A lone tryptophan stands out on this target: broad, greasy and set in a helix, with leucines, a phenylalanine and an arginine for neighbors. The target is the DUF7793 domain-containing protein from Parvicella tangerina, and the binder is a minibinder of 69 residues. Both the structures and the outcomes below come from a computer model, not from measurements, so real binding may look different.

Target sequence: MGSEAVIKTVIWEDIIKIHVYPDHIFVLSSANAELVEDHTFEFEELKRLHAFMMELSEGHPLRLVTDTRDVYVKVSTTALKQIAKDDDMNATKIAEALVTTSLPNRLWINFYLNIARPKVPAKAFSNLEKAFEWLRSKNGIKDLSTSRTGTHM
Starting binder, the first parent sequence: GITVTYDEEEQSIEARAPNLVSSSDDLVVTVAVDEESEDGSRLDISPGVTRDQLADMWIAAREYYEANF

This is the structural model for those sequences.
Amino acid sequence: MGSEAVIKTVIWEDIIKIHVYPDHIFVLSSANAELVEDHTFEFEELKRLHAFMMELSEGHPLRLVTDTRDVYVKVSTTALKQIAKDDDMNATKIAEALVTTSLPNRLWINFYLNIARPKVPAKAFSNLEKAFEWLRSKNGIKDLSTSRTGTHM
Amino acid sequence: GITVTYDEEEQSIEARAPNLVSSSDDLVVTVAVDEESEDGSRLDISPGVTRDQLADMWIAAREYYEANF
Repeated sequence: MGSEAVIKTVIWEDIIKIHVYPDHIFVLSSANAELVEDHTFEFEELKRLHAFMMELSEGHPLRLVTDTRDVYVKVSTTALKQIAKDDDMNATKIAEALVTTSLPNRLWINFYLNIARPKVPAKAFSNLEKAFEWLRSKNGIKDLSTSRTGTHM
Repeated sequence: GITVTYDEEEQSIEARAPNLVSSSDDLVVTVAVDEESEDGSRLDISPGVTRDQLADMWIAAREYYEANF
């Protein structure tokens, strides 16, 4: 249980709750367990969700938490593979943590981490506070003085 | 085939498949709750399981769970 206050809370399409914390930490959780458990997430909608989070972050890469406690989340196998390999999403995630306390969610989380293998640091946790500690330890600071802006050389 | 066993008492899911390379032992993948580990789970993969087999076994376990629970 972090002592930090949530900066912003947004409900995305009635199904996902997004909590924004300092250091661009975004926590995704169920906004409605019945809707989440009746829904299978596919790549295109997860890509839309990611784009929406990038708008909230004003373009800053994310420290992403997917919190699956208290709900079974269905994500298609194809979507897991696509997310893991999508260059745009990977370029905008510093790291991602997946939090679960349920055995069934571990099946797709383990598939994601060990088979699909995202290109960014990714790790599973049973505790949200430990996920925050791990995410803050990840320095994914891209050089924002890019070659385009490197003219101040 | 892949046979899936969900053991609620032991808090584990096991997927078992024939070992087509070695006839001596089945290939077994087990995911279990482990509250002492950082991610709260333990993953046991028997020797000889390839990445493709692991993927198939986990997909089968997810399908079993979704069909029965």

The tryptophan is Trp108 of the target. Its helix also presents Leu103, Arg106, Leu107, Asn110, Phe111, Asn114 and Ile115. Nearby lie Thr77 and Lys81 on another helix, and Lys123 to Phe125 on a strand. The starting binder covers this surface with one long helix, a few strands and a loop at residues 38 to 40. Each mutation below is made on the current parent sequence.

Q: Arg51, on the binder's helix, hydrogen-bonds to the backbone of the target's Ile115 and packs against Arg117, a residue of like charge. If I introduce R51S, does binding go down?

A: Yes, it is predicted to drop. Ser51 only grazes Ile115, and Ile59 elsewhere on the helix loses its packing on Thr77. Serine is probably too small to replace what arginine reaches. The parent sequence stays as it was.

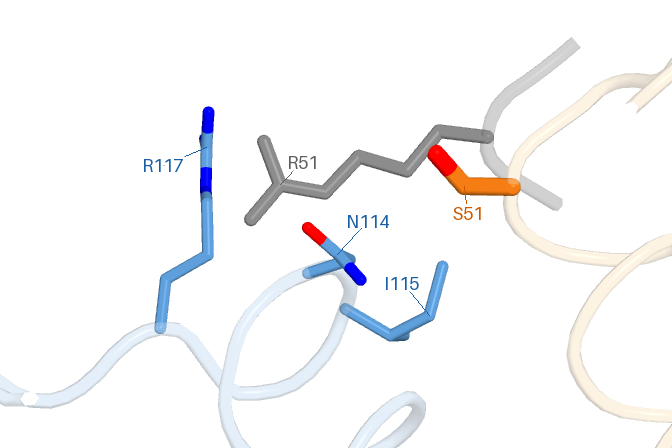
R51S in close-up, with the old side chain in gray, the new one in orange and the target's Asn114, Ile115 and Arg117 in blue. In every panel, a dashed line is a polar contact in that particular model; the text goes by what most predictions agree on, which may be fewer bonds.

Q: Further along the helix, Arg62 hydrogen-bonds to Thr77 and to the backbone of Val75, and lies against Leu107 and Trp108. What does R62A do to the binder's affinity for the target?

A: It lowers it sharply, by prediction. The model cannot place Ala62 with confidence. Alanine's short side chain can neither make those hydrogen bonds nor cover much of the tryptophan, which likely explains the loss. The parent sequence is unchanged.

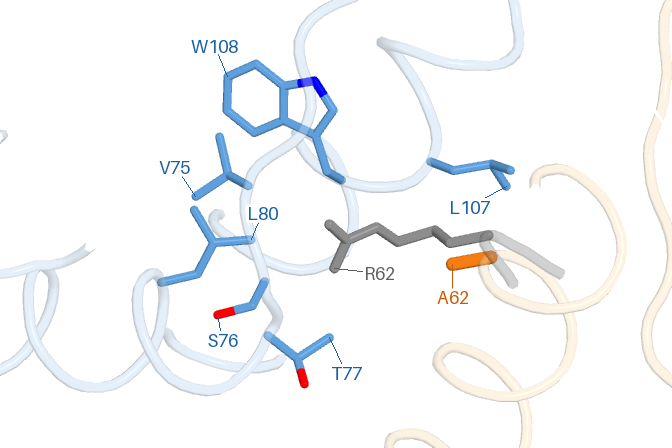
R62A in close-up, with the target's Val75, Ser76, Thr77, Leu80, Leu107 and Trp108.

Q: The next design pairs Y6V with R62I. Tyr6, on the first strand, packs against Leu103; Arg62 has the contacts just described. Would the pair likely compromise the hold of the binder on the target?

A: Unlikely; the hold is predicted to tighten. Val6 keeps no steady contact, while Ile62 rests on Leu107, Trp108 and Phe111. Ser41 gains a hydrogen bond to Asn110, and Trp58 gains one to the backbone of Leu107. A greasy side chain plausibly suits this greasy patch, though the two mutations are not tested apart. Both carry forward into a new parent sequence.

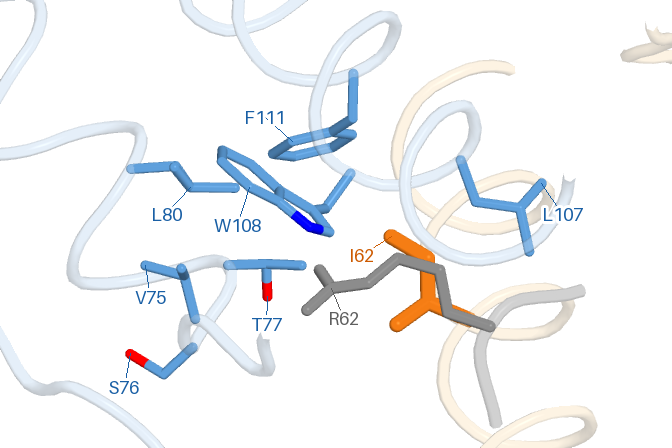
R62I in close-up, with the target's Val75, Ser76, Thr77, Leu80, Leu107, Trp108 and Phe111.

Q: Gly40 sits in the loop, where its backbone hydrogen-bonds to Arg106. Is the G40T variant worse at binding the target than the parent sequence?

A: Yes, much worse, according to the model. Thr40 finds no steady contact, and the hydrogen bonds from Asp39 and Ser41 to Arg106 vanish too. Glycine has no side chain to accommodate, so threonine's added bulk may be what upsets this loop. The parent sequence stays.

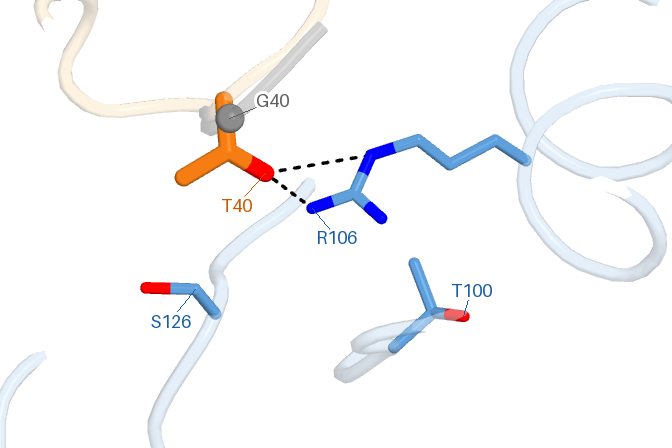
G40T in close-up, with the target's Thr100, Arg106 and Ser126.

Q: Another double design joins Q11V, on the second strand, to A55F, on the helix. Gln11 brushes Leu103, and Ala55 lightly touches Phe111 and Ile115. If I introduce both, does binding go down?

A: Yes, it is predicted to drop a long way. Neither new side chain settles into a confident position. The contacts don't show which mutation does the damage, or why. The parent sequence is kept.

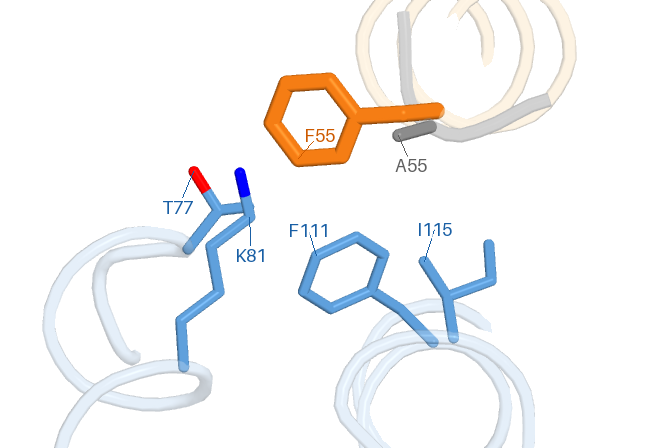
A55F in close-up, with the target's Thr77, Lys81, Phe111 and Ile115.

Q: Ala32, in the third strand, makes only slight contact with Leu103 and Arg106. What does A32F do to the binder's affinity for the target?

A: It lowers it greatly, by prediction. Phe32 makes no steady contact, Ser41 loses its hydrogen bond to Arg106, and Trp58 comes away from Asn114. New packing by Trp58 and Ala61 on Leu107 doesn't make up for this. The large ring may simply not fit here. The parent sequence doesn't change.

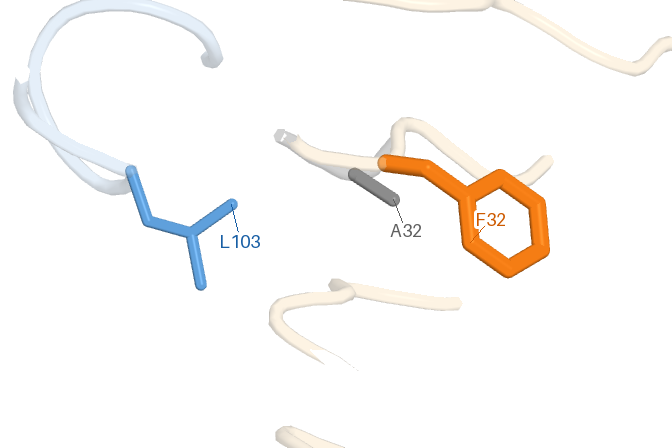
A32F in close-up, with the target's Leu103.

Q: Back in the loop, Asp39 packs against Ala124 and its backbone hydrogen-bonds to Arg106. Would D39W likely compromise the hold of the binder on the target?

A: Yes, severely, the model suggests. Trp39 packs against Lys123, but the backbone hydrogen bond goes, along with Glu38's salt bridge to Lys123 and Ser41's hydrogen bond to Arg106. Trading a small acid for a bulky neutral ring beside two basic residues is a likely cause. The parent sequence stands.

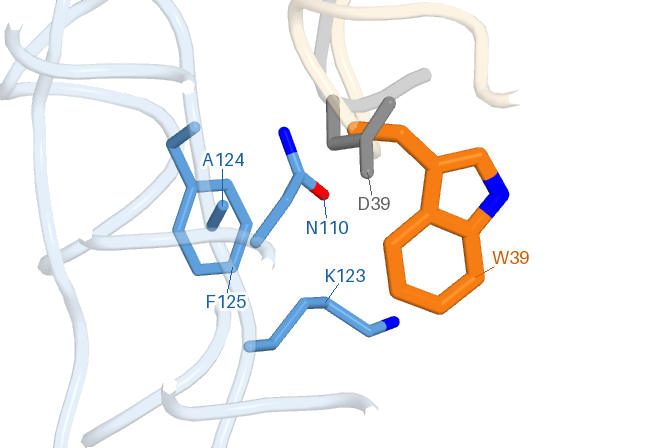
D39W in close-up, with the target's Asn110, Lys123, Ala124 and Phe125.

Q: D39E keeps the negative charge at that position, and here it comes with S41A. Ser41, on the fourth strand, hydrogen-bonds to Arg106 and Asn110. Is this double variant worse at binding the target than the parent sequence?

A: Yes, far worse, by prediction. Glu39 and Ala41 barely graze the target, and the hydrogen bonds of both positions are gone. Alanine has no hydroxyl to offer, which probably contributes, but the design can't separate the two mutations. The parent sequence remains.

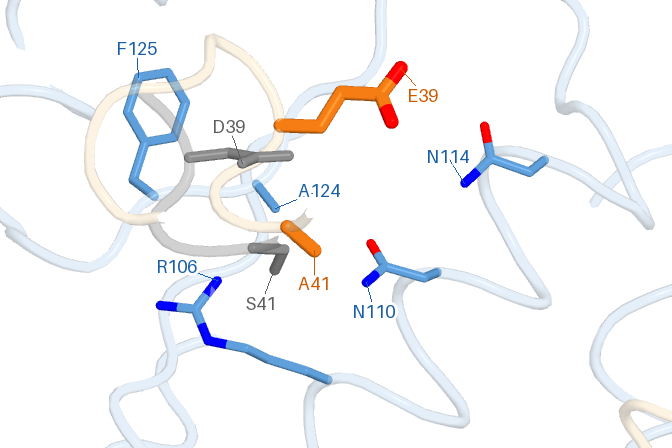
D39E + S41A in close-up, with the target's Arg106, Asn110, Asn114, Ala124 and Phe125.

Q: Arg51 comes up again, still close to the like-charged Arg117 and hydrogen-bonded to the backbone of Ile115. If I introduce R51H, does binding go down?

A: No, it is predicted to go up. His51 packs against Ile115, and Trp58 and Ala61 now pack on Leu107, though Tyr65 lets go of that leucine. Histidine probably eases the charge clash while keeping a ring large enough to pack, which serine lacks. R51H joins the parent sequence.

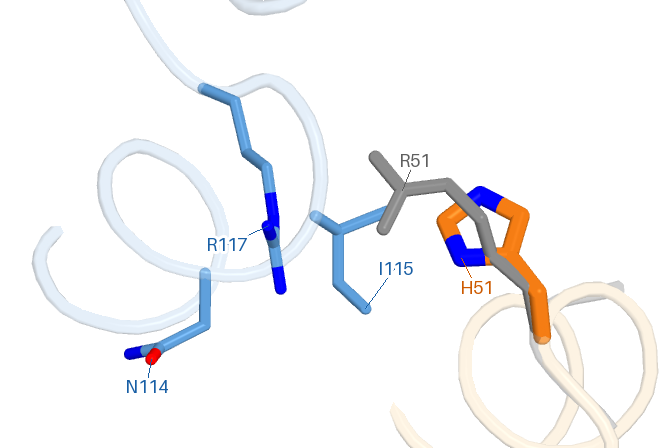
R51H in close-up, with the target's Asn114, Ile115 and Arg117.

Q: Ala55, one helical turn on from residue 51, still only skims Phe111 and Ile115. What does A55E do to the binder's affinity for the target?

A: It raises it, by prediction. Glu55 forms a salt bridge with Lys81 and packs against Lys81, Phe111 and Ile115. The likely reason is opposite charge meeting a lysine that had no partner. A55E is carried forward in the new parent sequence.

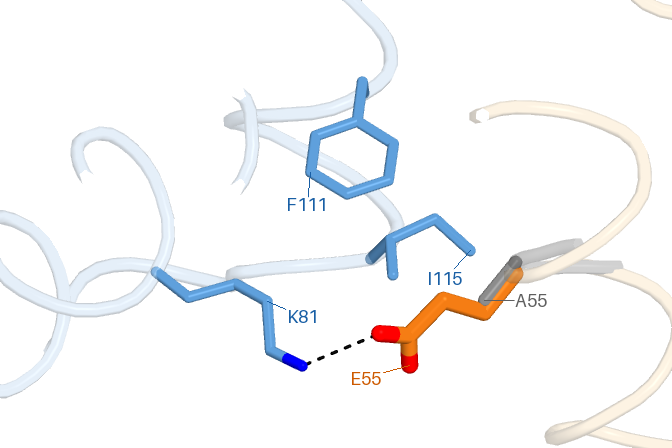
A55E in close-up, with the target's Lys81, Phe111 and Ile115.

Q: Aspartate has the same charge as Glu55 on a shorter side chain. Would E55D likely compromise the hold of the binder on the target?

A: Yes, badly, according to the model. Asp55 keeps the salt bridge to Lys81 and the packing on Ile115, but loses its packing on Lys81 and Phe111, and Trp58 drops Asn114. The shorter side chain probably covers too little. The parent sequence keeps Glu55.

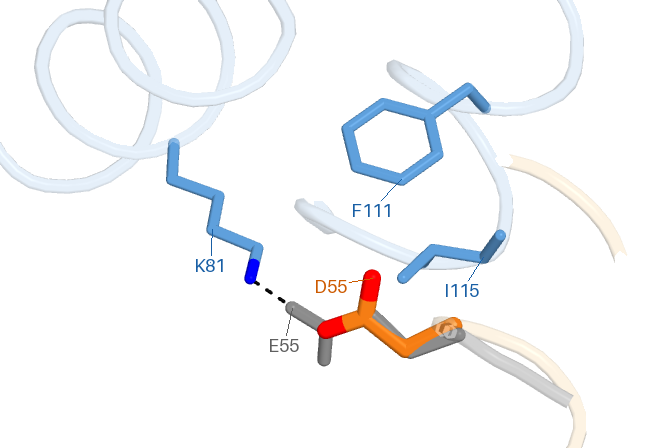
E55D in close-up, with the target's Lys81, Phe111 and Ile115.

Q: E55D returns, now with Y65M. Tyr65, near the end of the helix, packs against Tyr72 and Pro104. Is this double variant worse at binding the target than the parent sequence?

A: Yes, much worse, by prediction. Asp55 is left with only its salt bridge. Met65 packs on Leu103, Pro104 and Leu107 but leaves Tyr72, and Leu43 loses Asn110. Since E55D alone is also predicted to be far worse, the share due to Y65M is unclear. Neither mutation is kept.

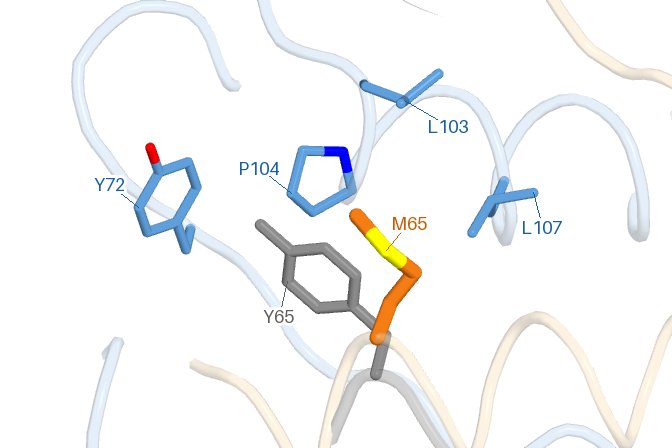
Y65M in close-up, with the target's Tyr72, Leu103, Pro104 and Leu107.

Q: Ile59, on the helix, packs against Thr77 and Phe111. If I introduce I59M, does binding go down?

A: Yes, a large drop is predicted. Yet Met59 touches the same two residues, and the only listed loss is Tyr65's packing on Tyr72. The contacts hardly account for so large a change. The parent sequence holds on to Ile59.

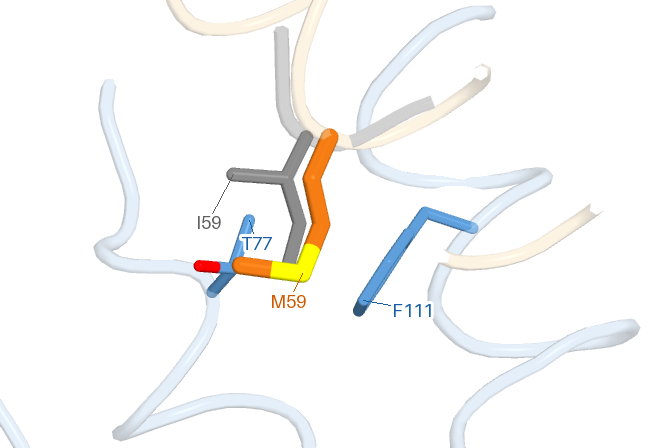
I59M in close-up, with the target's Thr77 and Phe111.

Q: Val33, in the third strand, packs against Leu103 and Arg106. What does V33L do to the binder's affinity for the target?

A: It lowers it strongly, by prediction. Leu33 adds Ser102 to its contacts, but Gly40 loses its backbone hydrogen bond to Arg106, Leu43 leaves Asn110 and Tyr65 leaves Tyr72. The slightly larger side chain may push its neighbors out of place. Val33 stays in the parent sequence.

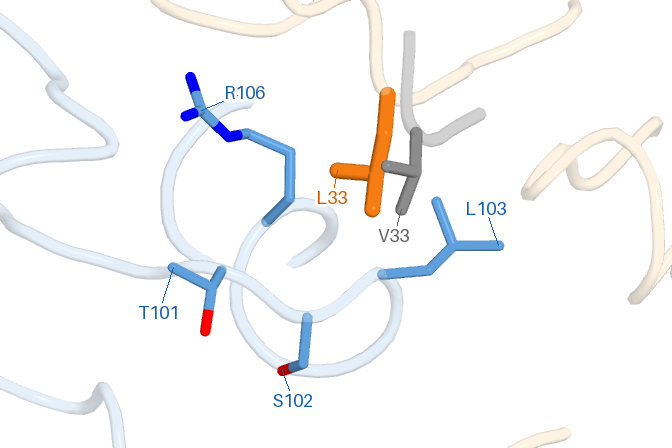
V33L in close-up, with the target's Thr101, Ser102, Leu103 and Arg106.

Q: Ile62 now packs against Thr77, Leu107, Trp108 and Phe111. Would I62M likely compromise the hold of the binder on the target?

A: Yes, heavily, the model predicts. Met62 touches the same four residues, and Glu38 even gains packing on Lys123, so the contacts don't explain the result. The parent sequence keeps Ile62.

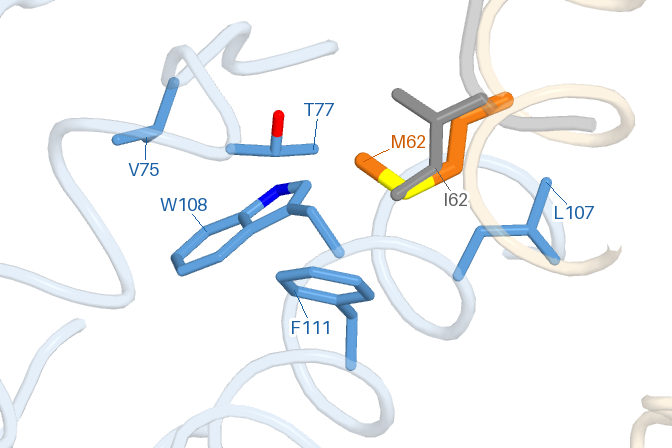
I62M in close-up, with the target's Val75, Thr77, Leu107, Trp108 and Phe111.

Q: Ser41 hydrogen-bonds to Arg106 and Asn110. Is the S41F variant worse at binding the target than the parent sequence?

A: Yes, far worse, by prediction. Phe41 spreads over Thr100, Thr101, Ser102, Leu103 and Arg106, but both hydrogen bonds go, as does Asp39's to Arg106. A nonpolar ring can't replace a hydroxyl's polar contacts, which is a likely reason. Ser41 remains in the parent sequence.

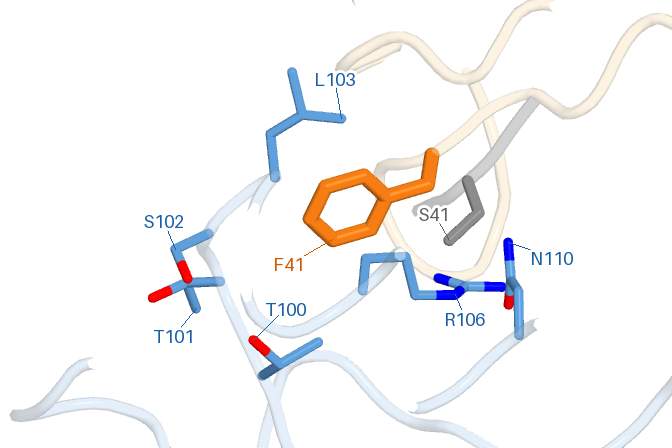
S41F in close-up, with the target's Thr100, Thr101, Ser102, Leu103, Arg106 and Asn110.

Q: The last design combines D39E with L43F. Asp39 packs on Ala124 and its backbone hydrogen-bonds to Arg106; Leu43, on the fourth strand, packs on Asn110. If I introduce both, does binding go down?

A: Yes, it is predicted to fall far. Glu39 keeps its contacts and adds Lys123, and Phe43 adds Asn114. Even so, Ser41 loses its hydrogen bond to Asn110, Trp58 its packing there, and Val31 its packing on Leu107. Extra bulk at two sites may disturb the neighbors, but neither mutation can be blamed alone. The parent sequence is final.

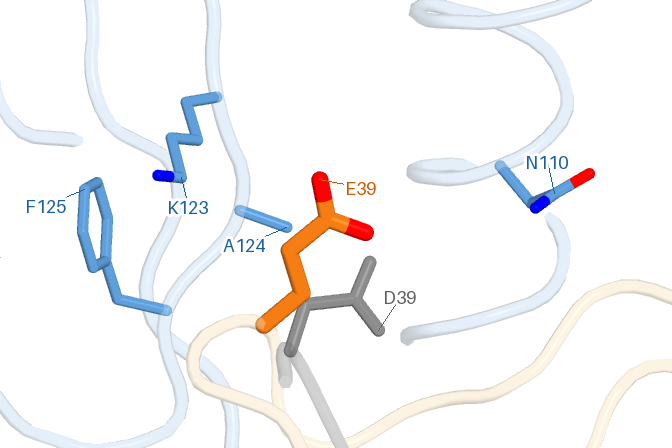
D39E in close-up, with the target's Asn110, Lys123, Ala124 and Phe125.

The best design overall is therefore the start plus Y6V + R62I + R51H + A55E, predicted to bind far better than the starting binder.

Final sequence: GITVTVDEEEQSIEARAPNLVSSSDDLVVTVAVDEESEDGSRLDISPGVTHDQLEDMWIAAIEYYEANF

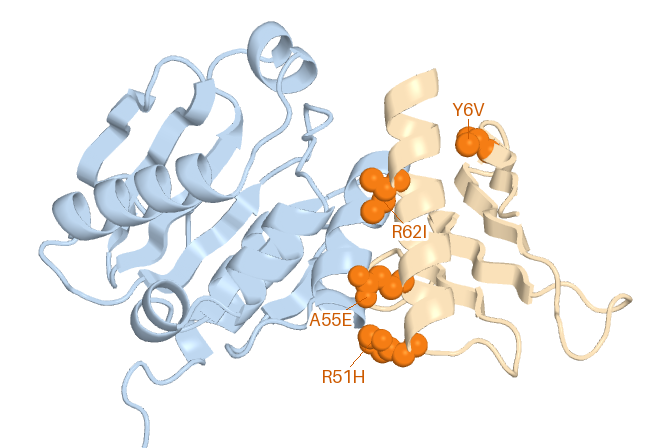
The whole final complex, with the target in pale blue, the binder in pale orange and the side chains that differ from the start as orange spheres.

What does this target want from a binder? The predictions favor a helix with a greasy face and well-placed charge. Position 62, over Leu107, Trp108 and Phe111, favors isoleucine; alanine and methionine both fare far worse, though isoleucine's own gain arrived together with Y6V. Position 59 likewise favors isoleucine over methionine. Position 55 calls for an acid long enough to pack as well as pair with Lys81, so glutamate rather than aspartate. Position 51, near Arg117, favors histidine over both arginine and serine. Trp58, never mutated, touches more of the target than any other binder residue.

On the other side, small and polar seems best. Gly40 and Ser41 help hold Arg106, and Ser41 also holds Asn110; threonine at 40 and phenylalanine at 41 are predicted to cost a great deal. Asp39 is best left alone: tryptophan does badly there, and glutamate has only been tried alongside other mutations. Ala32 and Val33 favor staying small. Above all, the predictions warn against judging a mutation by its own contacts: several keep or even gain contacts and still come out far worse.